Q: The target is a response regulator transcription factor from Adlercreutzia, possibly just one domain of it: LPVRVPLEARCAALAEPFVLSPREAEILVYLARGFSHTYIAKDLVLSVSTVRTHVRNIYRKLGIGKREELIHLVVEE

The starting binder is a nanobody, numbered sequentially like the target: DVQLQASGGGSVQAGGSLRLSCVASQNVYRLRAMGWYRQVPGSQRERVALINRRNPDYAGSVEGRFTISRDNAKNSIYLQMNNLKPEDSAVYYCRAHRGRDYWGQGTQVTVSS

In silico complex, binder last:
Amino acid sequence: LPVRVPLEARCAALAEPFVLSPREAEILVYLARGFSHTYIAKDLVLSVSTVRTHVRNIYRKLGIGKREELIHLVVEE
Amino acid sequence: DVQLQASGGGSVQAGGSLRLSCVASQNVYRLRAMGWYRQVPGSQRERVALINRRNPDYAGSVEGRFTISRDNAKNSIYLQMNNLKPEDSAVYYCRAHRGRDYWGQGTQVTVSS
Repeated sequence: LPVRVPLEARCAALAEPFVLSPREAEILVYLARGFSHTYIAKDLVLSVSTVRTHVRNIYRKLGIGKREELIHLVVEE
Repeated sequence: DVQLQASGGGSVQAGGSLRLSCVASQNVYRLRAMGWYRQVPGSQRERVALINRRNPDYAGSVEGRFTISRDNAKNSIYLQMNNLKPEDSAVYYCRAHRGRDYWGQGTQVTVSS
């Protein structure tokens, strides 16, 4: 039975308690959906190195070290 | 359900120190983010300091003067407030986040010049 908050809304709910910037919150949605850094860079018109920096900052702010942990955190929302 | 109890407020003169405590009903390390917010009458509640499982984060106005910490044995987080200024006067609230927000009762901090 589908009784789930949409993925975008789950990611958005993390922005304030974890102090994510608007760009970081946007990128978080891509990460949660499983998109590669290269895809994110292309879609958002950023360099891959810029995306990597954002991803590193997202992980630091969320207090996680692996994508598996990111998925667990988002699913808890 | 998580219950939070904040304490440690009081009155001090400018330049003084206080330590706020927040006791959680669950093991504090299981909460994803915890922290302190403050509010003066007529204003929105503002973030003061947060701590996730690994890292603290501070509002610019308190950085270098306040330190957030965690004591897992006492199921508590703390806010050590040094070099207090009158503009730090507010009701301070403890917050925890795991899937949803949990808020403690406020504790008043009053700093007189």

Where do they meet?

A: All structures and binding outcomes here come from prediction, and none from an assay. The binder's CDR1 rests on target Phe18 and Leu73, while CDR2 hydrogen-bonds to the backbone at Arg60, Lys61 and Gly63. CDR3 lies against target Pro17 and the acidic Glu16, Glu76 and Glu77. Each mutant is compared with the template, the best binder so far.

Q: What does Arg32Tyr+Ala33Leu+Gly99Tyr do? Arg32 touches target Phe18 and Leu73 and forms a salt bridge with Glu76. Ala33 rests on Phe18, and Gly99 hardly reaches Glu76 and Glu77.

A: Predicted affinity is higher, and this mutant becomes the template. Both tyrosines hydrogen-bond to the backbone of target His72 and lie against Leu73, with Tyr99 also covering Val75 and Glu76. Leu33 spans Pro17 and Phe18. Burying more nonpolar surface probably outweighs the lost salt bridge and hydrogen bonds to Glu16 and Glu77, though this mutant cannot apportion the credit.

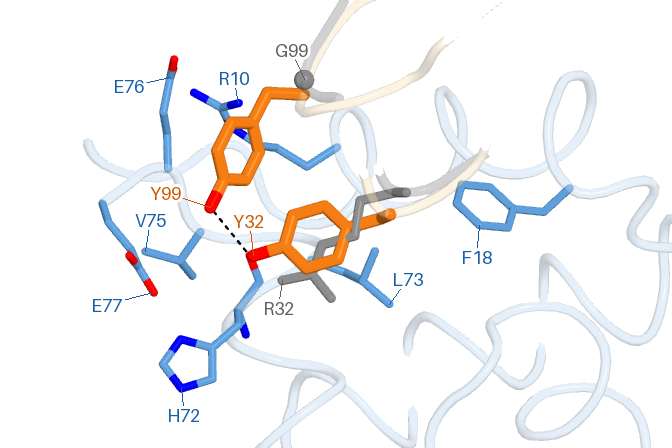
Arg32Tyr and Gly99Tyr near target His72, Leu73 and Glu76, with old side chains gray, new ones orange and target residues blue. In every panel, a dashed line is a polar contact in that particular model; the discussion ignores those that don't recur across predictions.

Q: And Leu31Phe, at a CDR1 position with no stable target contact?

A: Predicted affinity is essentially unchanged, so the template stays. Phe31 finds no lasting partner either, which probably leaves its ring little to contribute.

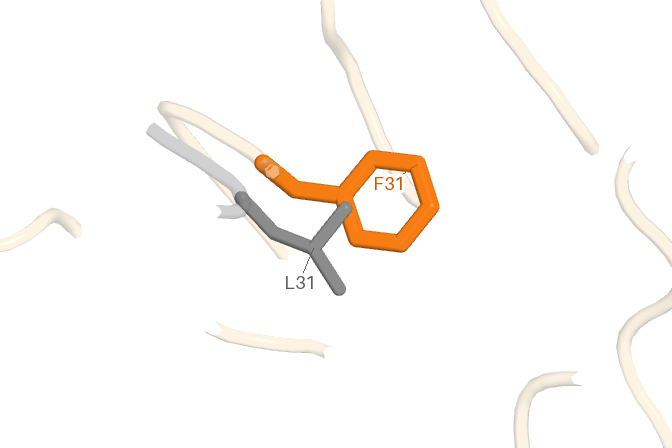
Leu31Phe, with no target residue near enough to draw.

Q: Asn52 in CDR2 hydrogen-bonds to the backbone of target Arg60 and Lys61 and touches Leu62 and Gly63. What about Asn52Ile?

A: Predicted affinity is far lower, and the binder has no reliable placement. Isoleucine's side chain cannot form hydrogen bonds, so it likely leaves that stretch of target backbone unsatisfied.

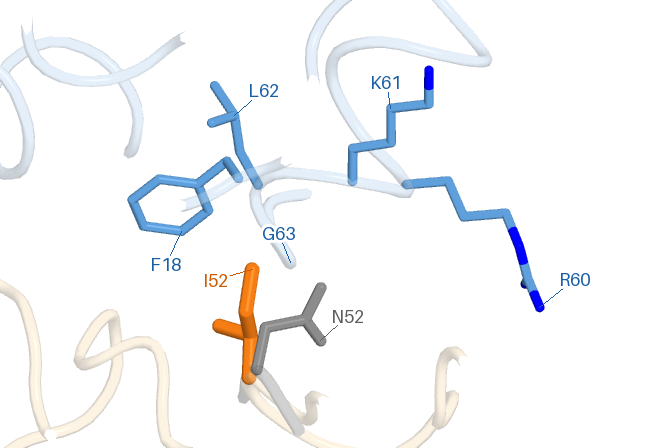
Asn52Ile laid onto the template's pose, beside target Arg60, Lys61 and Leu62.

Q: How does Asn52Phe+Arg95Tyr+Asp101Glu fare? Besides Asn52 and its backbone bonds, it changes Arg95, which pairs with target Glu16 and touches Pro17, and Asp101, whose negative charge sits near Glu16.

A: It has much lower predicted affinity and no dependable pose. These side chains cannot keep the Asn52 bonds or the salt bridge, and the like charge remains. Any of the three edits could contribute.

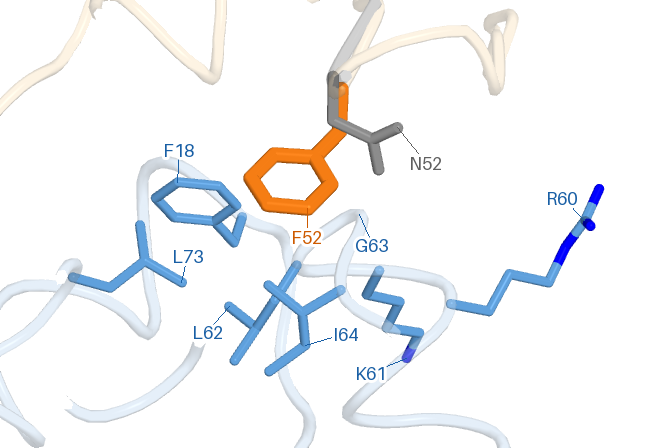
Asn52Phe laid onto the template's pose, among target Phe18, Arg60 and Lys61.

Q: Tyr99 bonds to the backbone of target His72 and lies against Leu73, Val75 and Glu76. What happens with Tyr99Trp?

A: Predicted affinity is much lower, and the binder shifts. Trp99 meets target Arg10 and Val74 instead, while binder Leu33 leaves Phe18 and Asn52 loses its Arg60 bond. The larger ring, lacking a hydroxyl, probably cannot fit as tyrosine does.

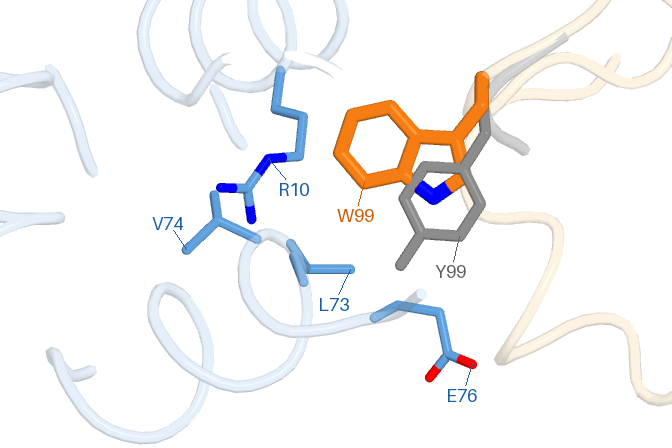
Tyr99Trp near target Arg10 and Val74, with the old binder laid onto the new pose.

Q: Consider Tyr32Lys+Asn52Ile+Arg95Tyr. The old residues bond to the target's His72 backbone, its Arg60 and Lys61 backbone, and Glu16, respectively.

A: The mutant's predicted affinity is far lower, with no trustworthy placement. Asn52Ile does that alone, so little can be learned about the other two edits.

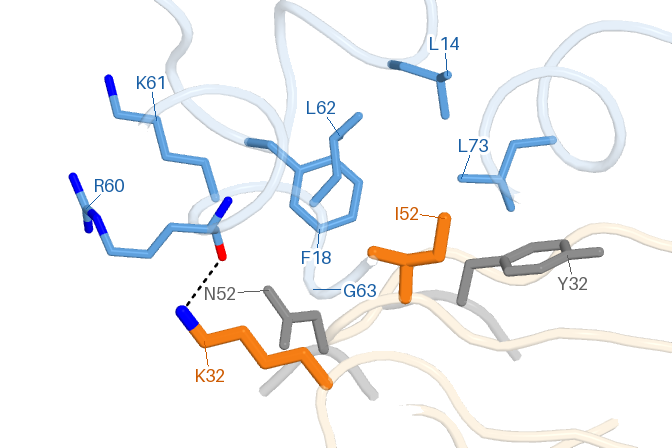
Asn52Ile and Tyr32Lys near target Phe18, Arg60, Lys61 and Leu73.

Q: What about Asn52Leu, at the residue that bonds to target Arg60 and Lys61?

A: Predicted affinity is far lower, and the pose is again uncertain. Leucine roughly matches asparagine in shape but lacks the amide, suggesting that filling this space is not enough.

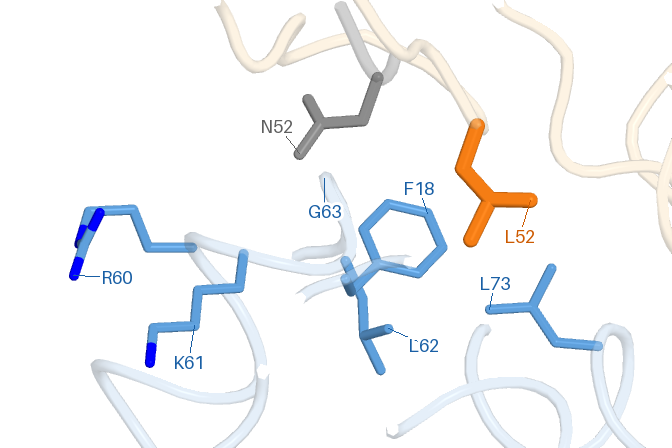
Asn52Leu beside target Arg60, Lys61, Leu62 and Gly63.

Q: And Leu33Trp+Asn52Asp+Tyr99Asn? Leu33 covers target Pro17 and Phe18, Asn52 bonds to the Arg60 and Lys61 backbone, and Tyr99 sits against His72 and Leu73.

A: This gives much lower predicted affinity, without a credible pose. Aspartate cannot donate hydrogen bonds as asparagine does, tryptophan may crowd position 33, and Asn99 has no ring to bury. Their effects cannot be separated.

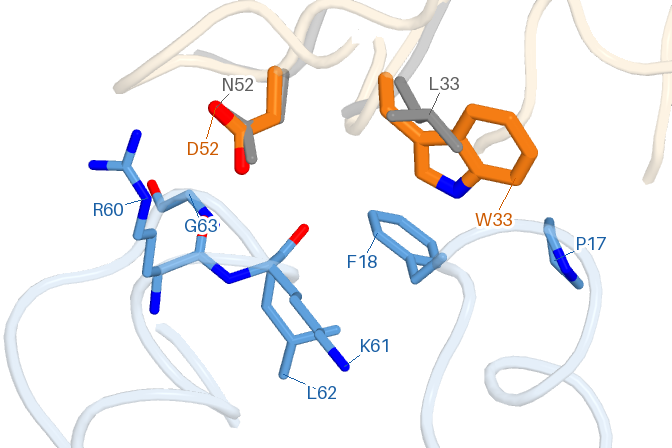
Asn52Asp and Leu33Trp laid onto the template's pose, near target Pro17, Phe18, Arg60 and Lys61.

Q: Leu50 in CDR2 only grazes target Pro17 and Val19. What does Leu50Ile do?

A: Predicted affinity is higher, and the template now carries Ile50. It touches those residues just as lightly, but binder Arg47 now rests on target Val19, and binder Arg98 pairs with Glu77. The gain may be indirect, with the branched side chain adjusting how its neighbors sit.

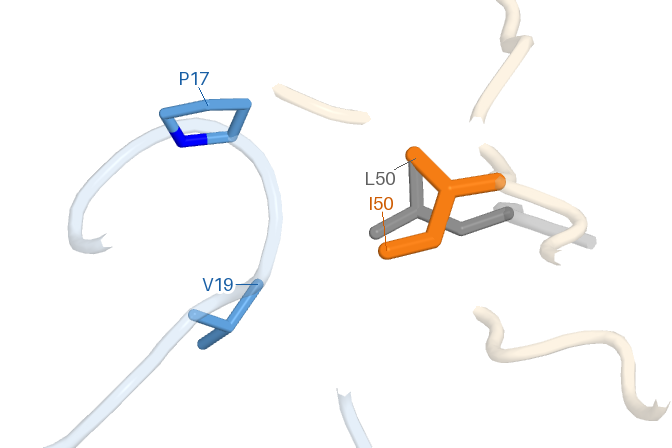
Leu50Ile beside target Pro17 and Val19.

Q: How about Asn52Ser, replacing the amide that bonds to target Arg60 and Lys61?

A: Predicted affinity is far lower. Ser52 only brushes target Phe18 and Lys61 through Gly63, and a bond from binder Asn55 to the Arg60 backbone does not compensate. Serine is polar but probably too short. With the isoleucine and leucine results, this suggests a need for both the amide's reach and its hydrogen bonding.

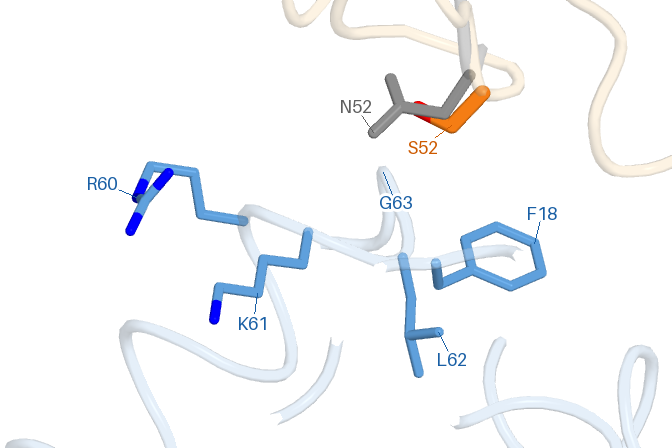
Asn52Ser near target Phe18, Arg60, Lys61 and Leu62.

Q: What comes of Arg30Ser+Tyr32Phe+Tyr99Leu? Arg30 has no stable contact. Both tyrosines touch target Leu73 and bond to the His72 backbone, and in this template Tyr99 also bonds to the Val75 backbone.

A: The binder's predicted affinity is much lower, and its pose moves. Ser30 stays clear of the target, Phe32 settles among Leu14, Phe18, Leu62 and Leu73, and Leu99 meets Arg10, Leu14 and Val74. Binder Asn52 loses its Arg60 bond. The two hydroxyls may help hold the binder in register, though neither is tested alone here.

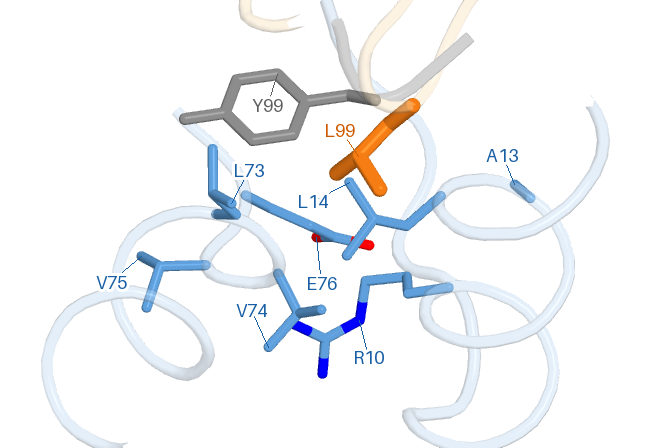
Tyr99Leu near target Arg10, Leu14 and Val74.

Q: And Ile50Ala, given that Ile50 makes only slight contact with target Pro17 and Val19?

A: Predicted affinity is far lower. Ala50 actually sits against Pro17 and Phe18, but binder Tyr32 trades its His72 bond for one to Leu62, Asn52 loses its Arg60 bond, and Arg47 leaves Val19. Bulk at position 50 seems to support the surrounding contacts.

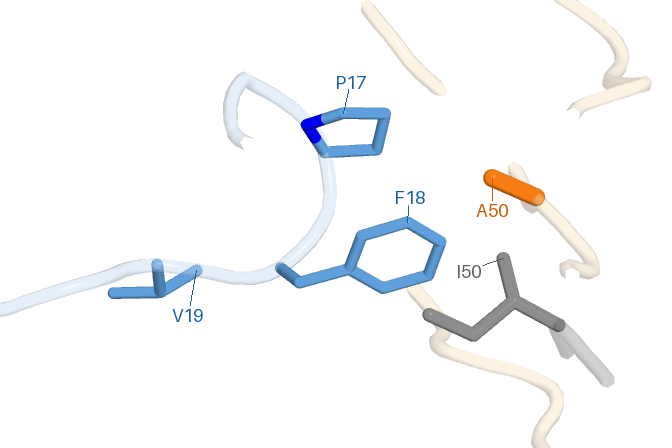
Ile50Ala beside target Pro17, Phe18 and Val19.

Q: Take Arg54Lys+Tyr99Leu+Arg100Lys. Arg54 touches target Gly63 and Ile64 and pairs with Glu69, Tyr99 bonds to the His72 and Val75 backbone, and Arg100 pairs with Glu76.

A: Predicted affinity is lower. Lys54 keeps only Gly63, Lys100 has no stable partner, and Leu99 touches Val74, Val75 and Glu76 without hydrogen bonds. Binder Tyr32 also loses its His72 bond. The missing salt bridges and backbone bonds could all contribute.

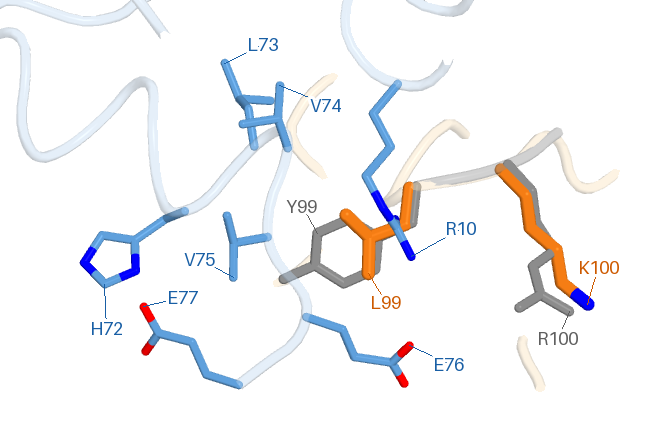
Tyr99Leu and Arg100Lys near target His72, Val74, Val75 and Glu76.

Q: What if Tyr32Arg restores the starting residue? Tyr32 bonds to the backbone of target His72 and rests on Leu73.

A: That leaves predicted affinity lower. Arg32 still touches Leu73 but makes no His72 bond. Binder Tyr99 loses its own His72 bond too, and Arg98 loses Glu77, so Tyr32 probably helps position CDR3 as well as making its own contacts.

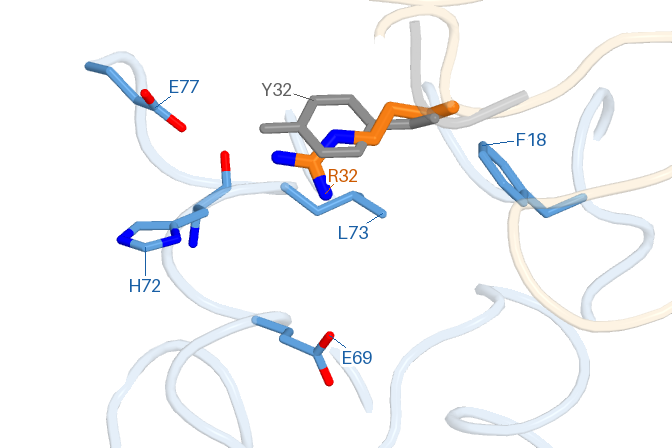
Tyr32Arg near target Phe18, His72 and Leu73.

Q: What about Arg100Lys alone, where the arginine forms a salt bridge with target Glu76?

A: Predicted affinity is lower here too. Lys100 keeps the charge but makes no lasting contact. Arginine's longer reach and broad guanidinium group likely suit Glu76 better, which may explain some of the loss when this edit accompanies Arg54Lys+Tyr99Leu.

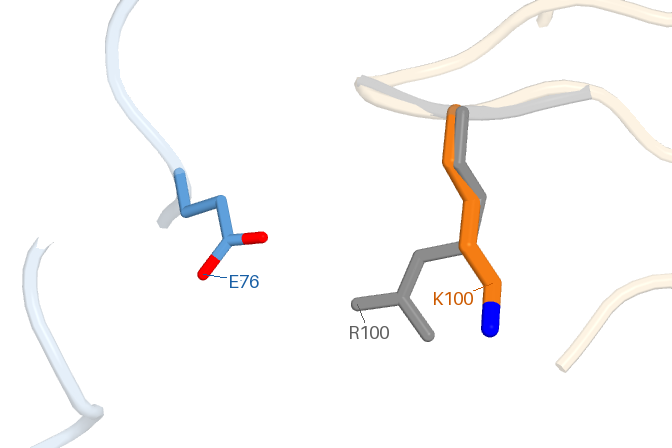
Arg100Lys near target Glu76.

Q: Leu33 lies across target Pro17 and Phe18. How does Leu33Ala, a return to the starting residue, fare?

A: Predicted affinity is much lower, and no reliable pose emerges. A methyl group probably covers too little of this nonpolar patch. The starting binder docks with Ala33, so the dependence on leucine may reflect the other edits now around it.

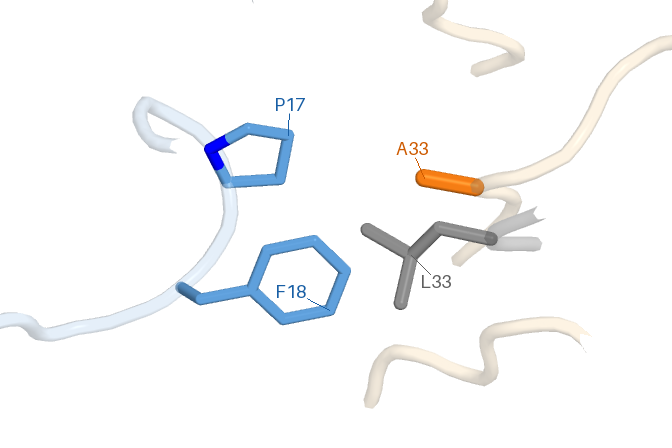
Leu33Ala beside target Pro17 and Phe18.

Q: And Asn55Gly? In the template, Asn55 of CDR2 only skims target Arg60.

A: Predicted affinity is far lower, with the binder's placement uncertain. So light a contact does not explain this. Glycine may loosen the loop that presents Asn52 and Arg54.

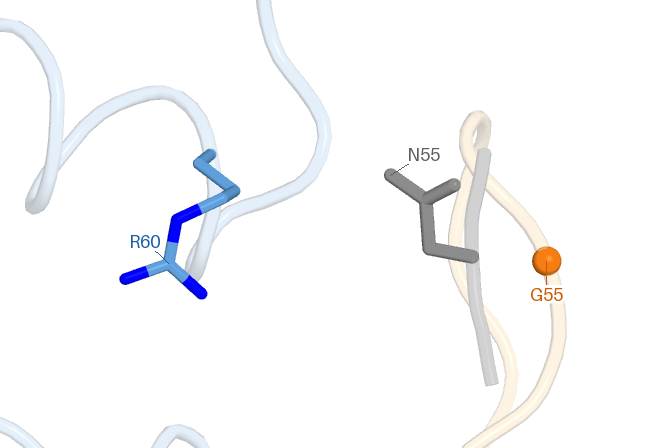
Asn55Gly near target Arg60.

Q: What does Leu33Ala+Arg54Ile+Arg95Ile do? Leu33 covers target Pro17 and Phe18, while the arginines pair with Glu69 and Glu16.

A: It yields far lower predicted affinity and no convincing pose. Isoleucine cannot form either salt bridge, but Leu33Ala alone has the same outcome, so the cost of losing the arginines is unknown.

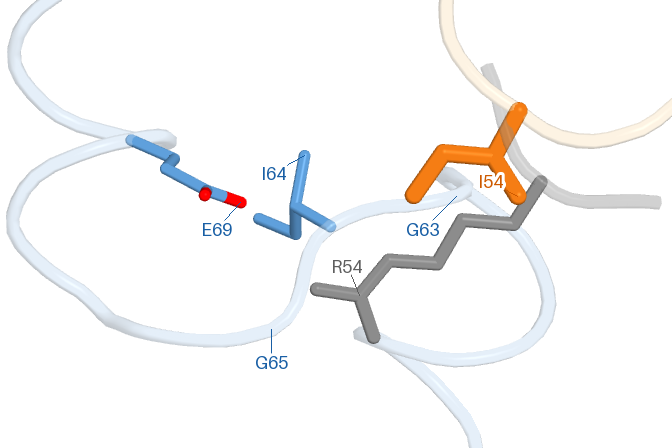
Arg54Ile near target Gly63, Ile64 and Glu69.

Q: His97 in CDR3 rests on target Pro17. What happens with His97Tyr?

A: Predicted affinity is higher, and the edit joins the template. Tyr97 keeps Pro17 and also reaches Leu14 and Phe18. Its larger ring probably covers more of this nonpolar helical surface.

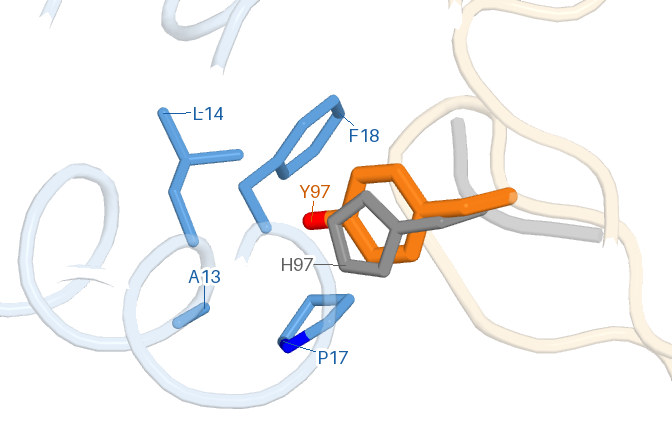
His97Tyr against target Leu14, Pro17 and Phe18.

Q: Which design is best overall?

A: The one carrying Arg32Tyr+Ala33Leu+Leu50Ile+His97Tyr+Gly99Tyr. Its predicted affinity is far higher than the starting binder's, although confidence in the modelled interface is only moderate.

Its sequence is: DVQLQASGGGSVQAGGSLRLSCVASQNVYRLYLMGWYRQVPGSQRERVAIINRRNPDYAGSVEGRFTISRDNAKNSIYLQMNNLKPEDSAVYYCRAYRYRDYWGQGTQVTVSS

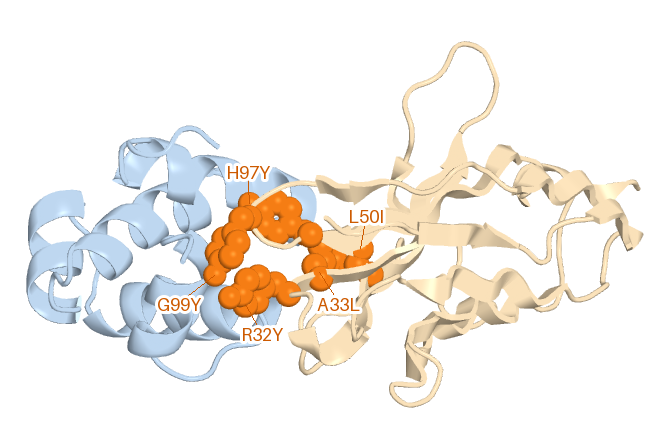
The whole final complex, with the target pale blue, the binder pale orange and side chains that differ from the start as orange spheres.

Q: What does this target want from a binder?

A: The predictions favor nonpolar packing held in place by hydrogen bonds to the target's backbone. Binder Leu33 and Tyr97 cover the patch formed by target Leu14, Pro17 and Phe18. Tyrosines at binder positions 32 and 99 lie on Leu73 and bond to the His72 backbone. Position 52 is best left as asparagine, bonding to the Arg60 and Lys61 backbone, since every replacement tried gives much lower predicted affinity.

Binder Arg54 and Arg95 pair with target Glu69 and Glu16, though neither is tested alone. Arginine is also favored over lysine at 100, even though its Glu76 salt bridge is not among the best design's main contacts. Ile50 and Asn55 appear to matter despite touching little.

The predictions argue against shrinking binder positions 33, 50 or 55, putting tryptophan at 99, or assuming that a similar shape or charge can replace a specific bond. Added bulk at 31, which stays clear of the target, brings no predicted gain.